Designing a nanobody against YtxJ

The target is the bacillithiol system redox-active protein YtxJ from Flavobacteriales, or possibly one domain of it.

Target sequence: MNWKHLTSLADLDKAISASDLGTVVLFKHSTRCSVSRIALKMFEQGWDDSLNDVTAYYLDLLENRPVSAAIGEKLNIEHQSPQMLILKNGHVTHHANHHAIDVNTVKNYL

Starting nanobody: QVQLVESGGGLVQPGGSLRLSCAASGFTFSSHIMNWVRQPPGKGLEWVSGISLSGSVSVYADSVEGRFTIIRDNDKKMVYLQMTSLKTEDTAVYYCAKDNYDSNNPEQDSYTHEGQGTQVTVSS

A model of the two together, with the target as the first chain:
């Protein structure tokens, strides 16, 4: 799979706008957390061809705190780490945290 | 009570191998990510490796990637760390640790260790 990176508020606005055209995933990752490292690896390993049209965005939480805060504010979501958000039409249709993150859930929101 | 009992440490030469074991009890073992952490002489704890609930996914610190393998057996409630190509820098007390999920502080490593650990000494 190919990650797009969220490193600015403009990147977040693009991700939200892209959700008007198709399913968008935001993955909030802490590079210093073993739970987050495992969740990310499992998510990547489960990503298959059925998800080719999904746009996936990666957020490094520790390097991009203003963007992480903006996600919570703009999308009305309580911050968690790791956290996966599924966006459609500018809204969060699903979110999952920690052990509940499962890439197969994305298949239900295509 | 949560109990984690580490064993299998010892004195080895650089390039040597060891297999650490951790016996777990007092919690639902299969519901927790398990980790190995270590404390080098005169330093704080550092994370070594973690393994998913089923054991299908493992992750490693950069310093041990390709040399260490974490394994779990949920039926026996055991975690293992197979160490190869050991270096003097690997000298530490090794602990196994279960995760402690904390939604209020989600950006930090959340694990505990309960055992005495097992000493690994790599010296020529």
């Amino acid at each position: 799979m190919n990650w797009k990176h969220l490193t600015s508020l403009a990147d977040l606005d693009k991700a939200i706008s892209a959700s008007d055209l198709g399913t968008v995933v935001l993955f909030k990752h802490s590079t210093r957390c073993s739970v987050s490292r495992i969740a990310l690896k499992m998510f990547e390993q489960g990503w298959d061809d059925s998800l080719n049209d999904v746009t996936a965005y990666y957020l490094d939480l520790l390097e991009n705190r203003p963007v992480s805060a903006a996600i919570g504010e703009k999308l009305n979501i309580e911050h968690q780490s790791p956290q996966m958000l599924i966006l459609k039409n500018g809204h969060v249709t699903h979110h999952a945290n920690h052990h509940a993150i499962d890439v197969n859930t994305v298949k239900n929101y295509l | 009570q949560v109990q984690l009992v580490e064993s299998g440490g010892g004195l080895v030469q650089p390039g040597g191998s060891l297999r650490l074991s951790c016996a777990a009890s007092g919690f639902t073992f299969s519901s927790h990510i398990m980790n190995w952490v270590r404390q080098p002489p005169g330093k704080g704890l550092e994370w070594v490796s973690g393994i998913s609930l089923s054991g299908s996914v493992s992750v490693y610190a950069d310093s041990v990637e390709g040399r260490f393998t974490i394994i779990r057996d949920n039926d026996k409630k055991m975690v293992y760390l197979q160490m190869t190509s050991l270096k003097t820098e690997d000298t530490a007390v090794y602990y196994c640790a279960k995760d402690n999920y904390d939604s209020n502080n989600p950006e930090q490593d959340s694990y505990t260790h309960e055992g005495q650990g097992t000493q690994v000494t790599v010296s020529s």

The target's site combines a helical face (S34, V35, R37, I38, K41, M42) with neighboring S30, R65 and loop residues including R32, C33, H79, S81 and H98. Numbering is sequential along each chain and follows no antibody scheme. Mutations, and residues not marked as the target's, belong to the nanobody.

All structures and effects here come from computation, not from experiment. Each mutant is built on the template, the best design so far, and compared with it.

1. P106D and Q108E alter the third binding loop, where P106 makes a backbone hydrogen bond to target S81 and Q108 grazes target C33. Predicted binding is stronger, and this mutant becomes the template. D106 adds a hydrogen bond to the backbone of target S81, while E108 forms a salt bridge with target R32. Either could explain the gain.

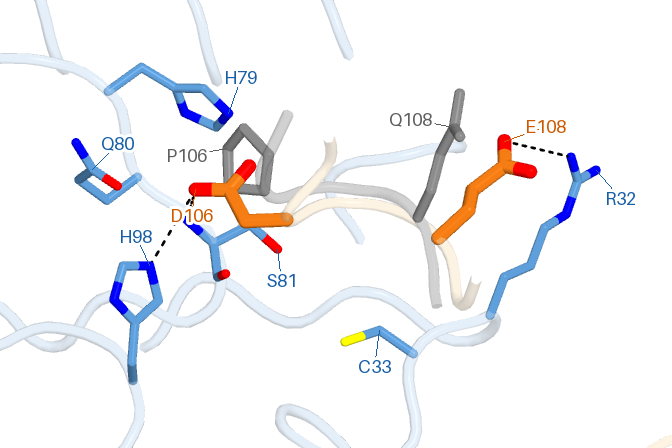
P106D and Q108E near target R32, C33 and S81, with old side chains gray, new ones orange and target residues blue. The close-ups each come from a single predicted structure, whose polar contacts are dashed; only those that persist from model to model count as bonds in the text.

2. S58F, D106Y and D109F replace residues that hydrogen-bond to target K41, S81 and S34, respectively. Predicted binding is about the same, so the template stays. The bonds made by their backbones survive, and Y106 lies against target C33, V35 and H98. New packing may offset the lost side-chain bonds.

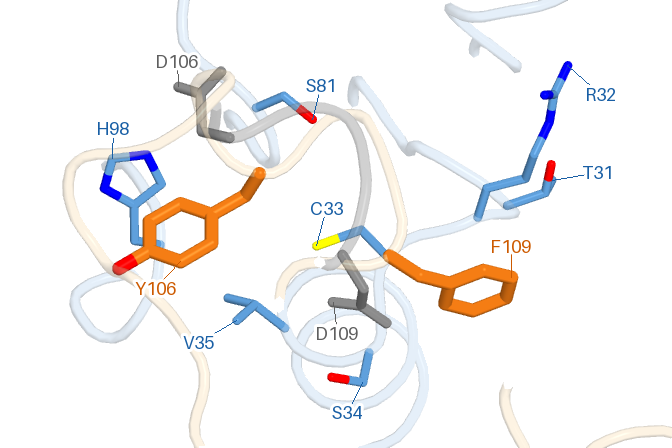
D106Y and D109F near target C33, S34, V35, S81 and H98.

3. S52R, Y101P and Y111F come next. S52 touches target I38, Y101 engages target V35, S81 and H98, and Y111 has no stable partner. The mutations are predicted to destabilize the complex greatly. R52 reaches target M42 and F111 target S34, but P101 only skims target H99. Losing the ring at 101 is a plausible cause.

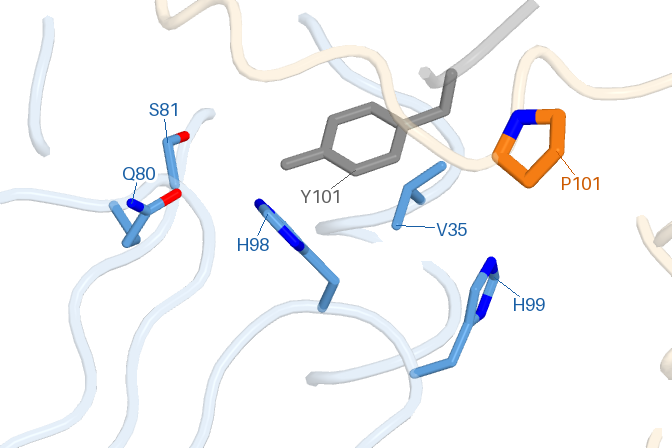
Y101P near target V35, S81, H98 and H99.

4. N35R and V59F enlarge two residues: N35 hydrogen-bonds to target S34, and V59 rests on target R37, I38 and K41. The pair is expected to hurt badly. No reliable binding arrangement emerges, perhaps because the larger side chains crowd the helix.

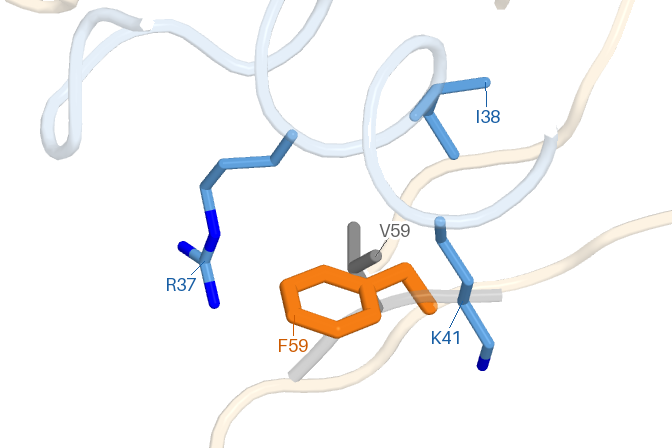
V59F near target R37, I38 and K41.

5. V57M and D109T change a valine lying against target K41 and M42 and an aspartate holding target R32, C33 and S34. Predicted binding is far weaker. The nanobody cannot be placed with confidence, so contacts offer no explanation.

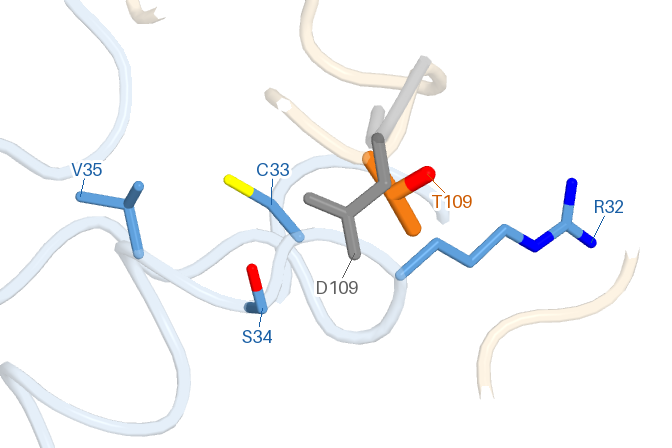
D109T near target R32, C33, S34 and V35.

6. H32Y and S103A change residues without lasting contacts, while Y101F removes the hydroxyl from a tyrosine bonded to target S81 and H98. The set is predicted to stabilize the complex and is carried forward. F101 nestles against target C33, V35 and H98, A103 brushes target Q80 and H98, and Y32 stays clear. D109 gains a salt bridge to target R37. A nonpolar ring may suit this patch, though its effect is not isolated.

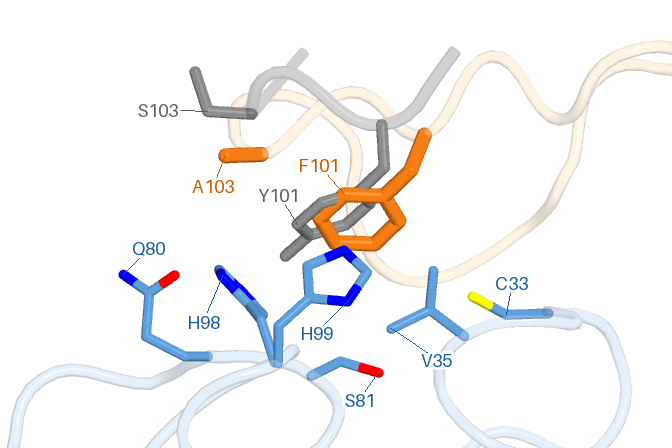
Y101F and S103A near target C33, V35, Q80 and H98.

7. D99N, E107S and Y111E rearrange charges. D99 grazes target S34 and V35, E107 engages target S30, L61, R65 and H79, and Y111 now hydrogen-bonds to target R37. This is predicted to diminish binding sharply. S107 has only a hydrogen bond to target R65, and N99 and E111 make slight contact. D106 takes over several bonds from position 107 but gives up some of its own, suggesting that one acid cannot do both jobs.

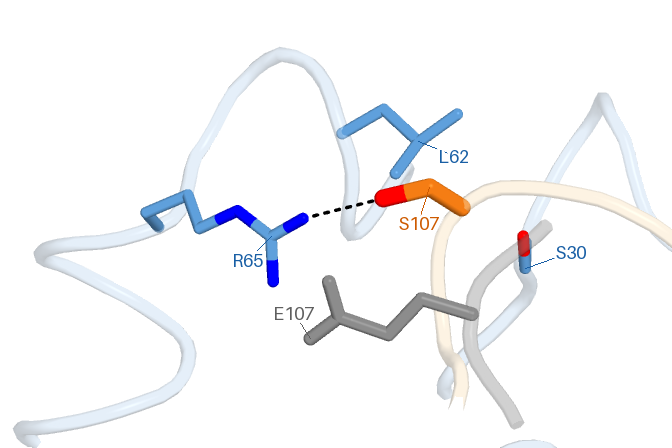
E107S near target S30, L62 and R65, with the old binder laid onto the new pose.

8. S52L, F101L and A103N affect the serine on target I38, the ring on target C33, V35 and H98, and the alanine near target Q80. Much weaker binding is predicted. L52 keeps its partner, but the nanobody shifts, L101 moves to target H99, and D106 loses hydrogen bonds to target S81. Leucine probably cannot replace the flat ring.

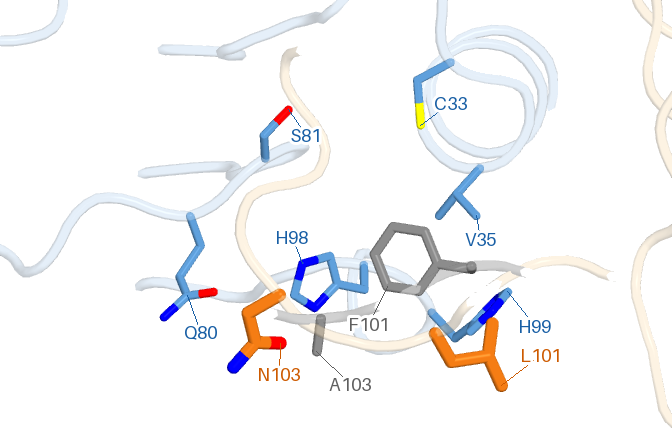
F101L and A103N near target C33, V35, H98 and H99.

9. V57T, E107F and D109S replace a valine on target I38, K41 and M42 and the acids paired with target R65 and R37. Together they are expected to hurt considerably. T57 retains its packing and F107 lies along target L61, L62 and R65, but both salt bridges vanish. The added nonpolar contact apparently fails to compensate.

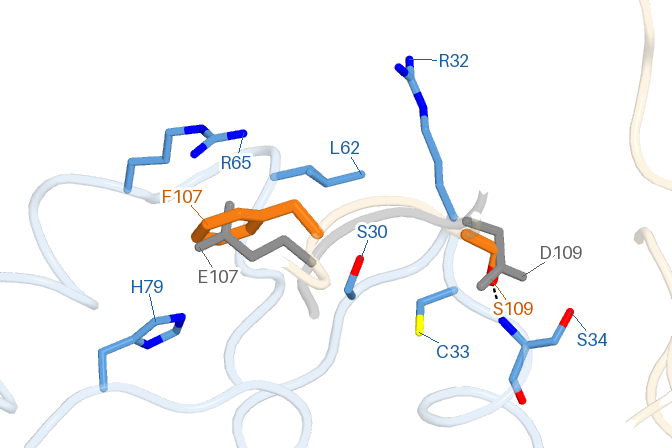
E107F and D109S near target S30, S34, L62, R65 and H79.

10. E108W and D109V remove the acids paired with target R32 and R37. The predicted result is a strongly destabilized complex. W108 still leans on target R32, and V109 touches only target C33. Lost charge pairing and the missing hydrogen bonds at 109 may both contribute.

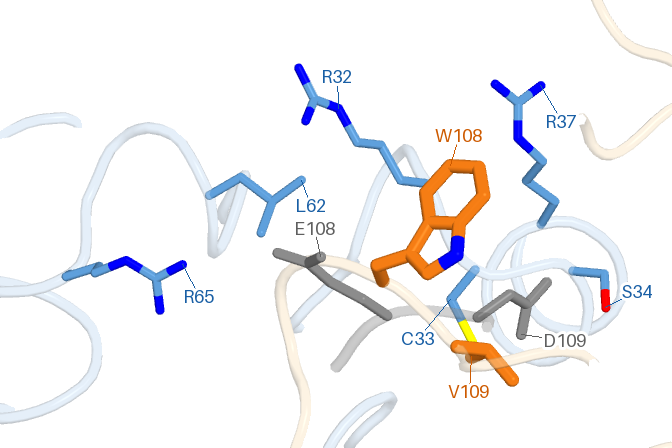
E108W and D109V near target R32, C33, S34 and R37.

11. F101L and D109T change the ring on target C33, V35 and H98 and the aspartate bonded to target R32, S34 and R37. Predicted binding weakens greatly. L101 merely skims target H99, and T109 has no lasting partner. Like valine, threonine branches near the backbone, which may fit poorly at 109.

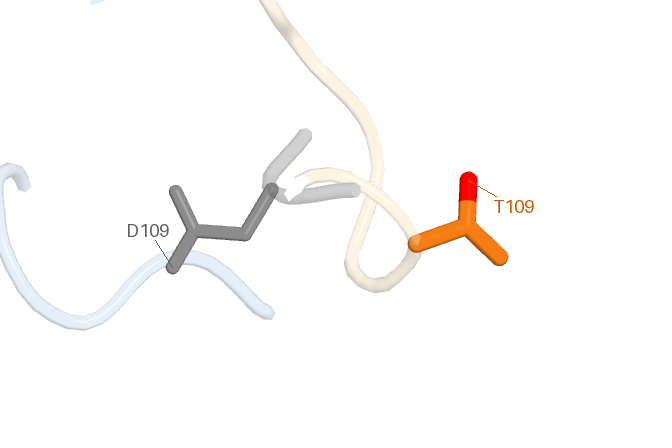
D109T, with the old binder laid onto the new pose and no target residue near enough to draw.

12. I33L and S58T alter an isoleucine on target V35 and I38 and a serine whose backbone bonds to target K41. They are predicted to diminish binding severely. Both keep their contacts, so the local picture does not explain the result. Farther away, D106 loses hydrogen bonds to target S81, hinting at an indirect effect.

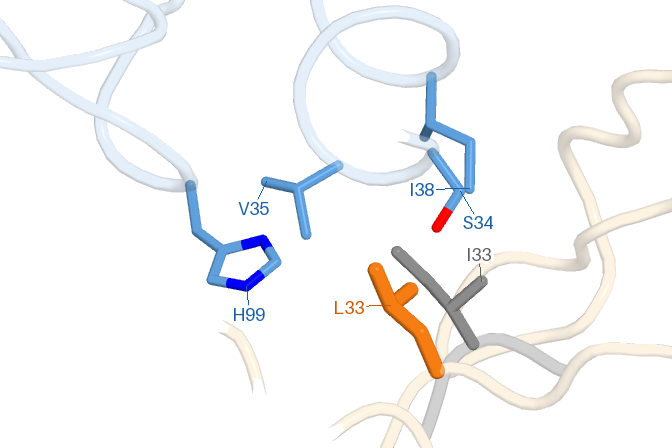
I33L near target S34, V35, I38 and H99.

13. N35R, V57T and F101H change the partners of target S34, of target I38, K41 and M42, and of target C33, V35 and H98. The combination is expected to hurt a great deal. The nanobody shifts, R35 and H101 make only glancing contact, and T57 leaves target I38. Bulk at 35 and polarity at 101 are plausible causes.

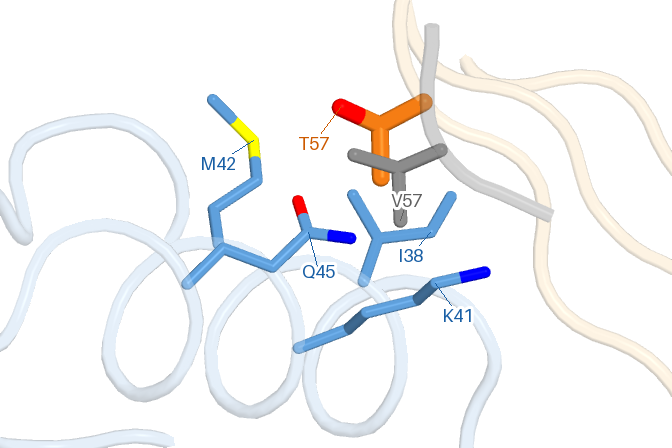
V57T near target I38, K41, M42 and Q45.

14. L53P and S54N change residues without stable contacts, and D109E lengthens the acid engaging target R32, C33, S34 and R37. This mutant is predicted to boost binding and becomes the template. P53 and N54 remain unengaged. E109 keeps the backbone bond to target R32 and rests against it, but loses the other partners. Contacts do not explain the gain; proline might stiffen the second binding loop.

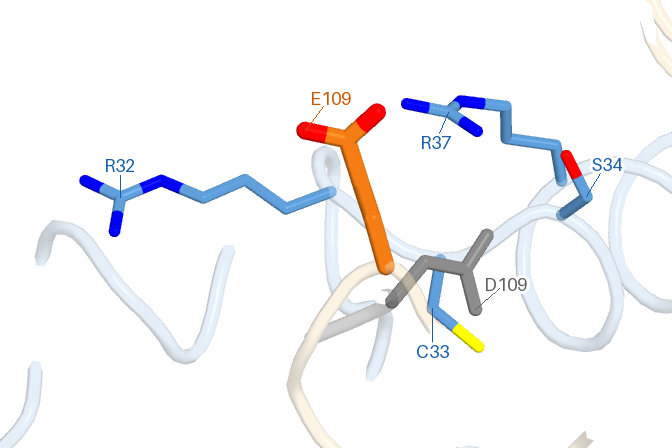
D109E near target R32, C33, S34 and R37.

15. I33L and N35D alter the isoleucine on target S34, V35 and I38 and the asparagine bonded to target S34. Predicted binding is much weaker. These contacts persist, but E107 leaves target L61 and E109 loses its backbone bond to target R32. Both mutants containing I33L fare poorly, suggesting that shape matters at 33.

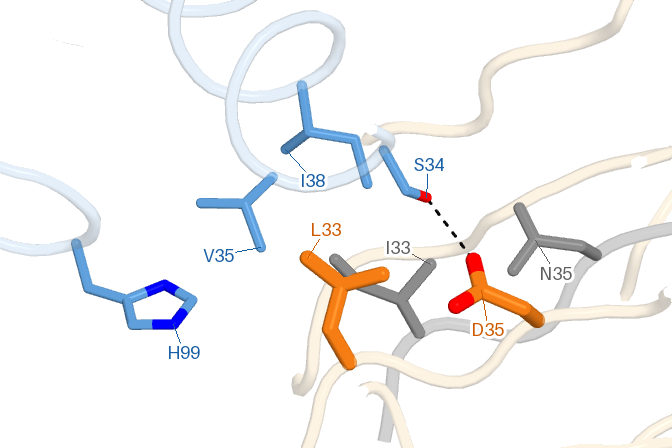
I33L and N35D near target S34, V35 and I38.

16. F101Y and D106P restore two starting residues, replacing the ring on target C33, V35 and H98 and the acid bonded to target S81 and H98. The reversal is predicted to destabilize the complex substantially. Y101 bonds to target S81 and H98 but leaves target C33 and V35, and P106 lacks aspartate's side-chain bonds. The site seems to prefer packing from 101 and polar bonds from 106.

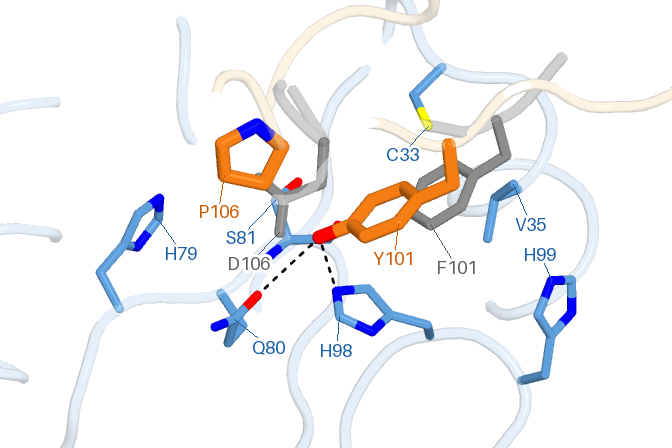
F101Y and D106P near target C33, V35, S81 and H98.

17. V59W and E108W replace the valine on target R37, I38 and K41 and the glutamate paired with target R32. Far weaker binding is expected, and no trustworthy arrangement is found. As with V59F, a large ring may crowd the helix.

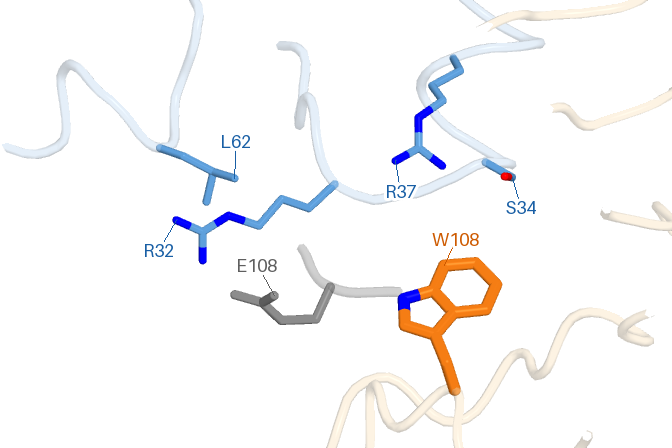
E108W near target R32, S34, R37 and L62, with the mutant laid onto the template's pose.

The best design is mutant 14, carrying H32Y, L53P, S54N, Y101F, S103A, P106D, Q108E and D109E. Its interface is modelled with confidence, and its predicted binding is far stronger than the starting nanobody's.

Final sequence: QVQLVESGGGLVQPGGSLRLSCAASGFTFSSYIMNWVRQPPGKGLEWVSGISPNGSVSVYADSVEGRFTIIRDNDKKMVYLQMTSLKTEDTAVYYCAKDNFDANNDEEESYTHEGQGTQVTVSS

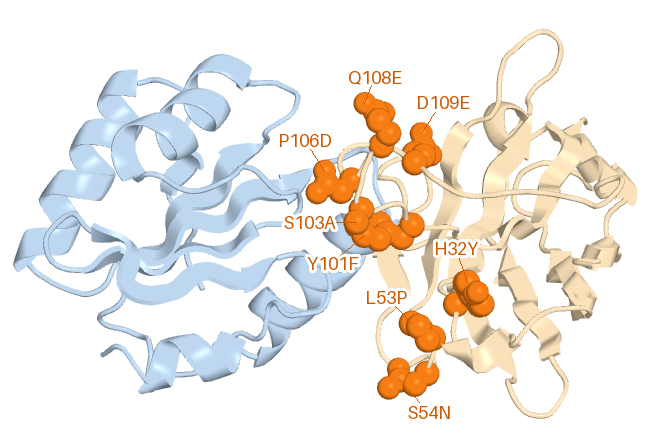
The final complex, with the target pale blue, the binder pale orange and side chains that differ from the start as orange spheres.

Against the target's helix, the predictions favor compact, branched nonpolar residues (I33, V57, V59), supported by hydrogen bonds from N35 and W47 to target S34 and from the S58 backbone to target K41. They favor phenylalanine at 101 against target C33, V35 and H98. They also favor an acidic stretch: D106 for target S81 and H98, E107 for target R65 and H79, and E108 and E109 beside target R32. Aromatics at 106 and 109 are tolerated in one combination, without gain.

Because every mutant combines mutations, individual preferences remain inferences. The predictions argue against bulk at 35 or 59, leucine at 33, nonaromatic or more polar residues at 101, removing the charge at 107 or 108, and threonine or valine at 109.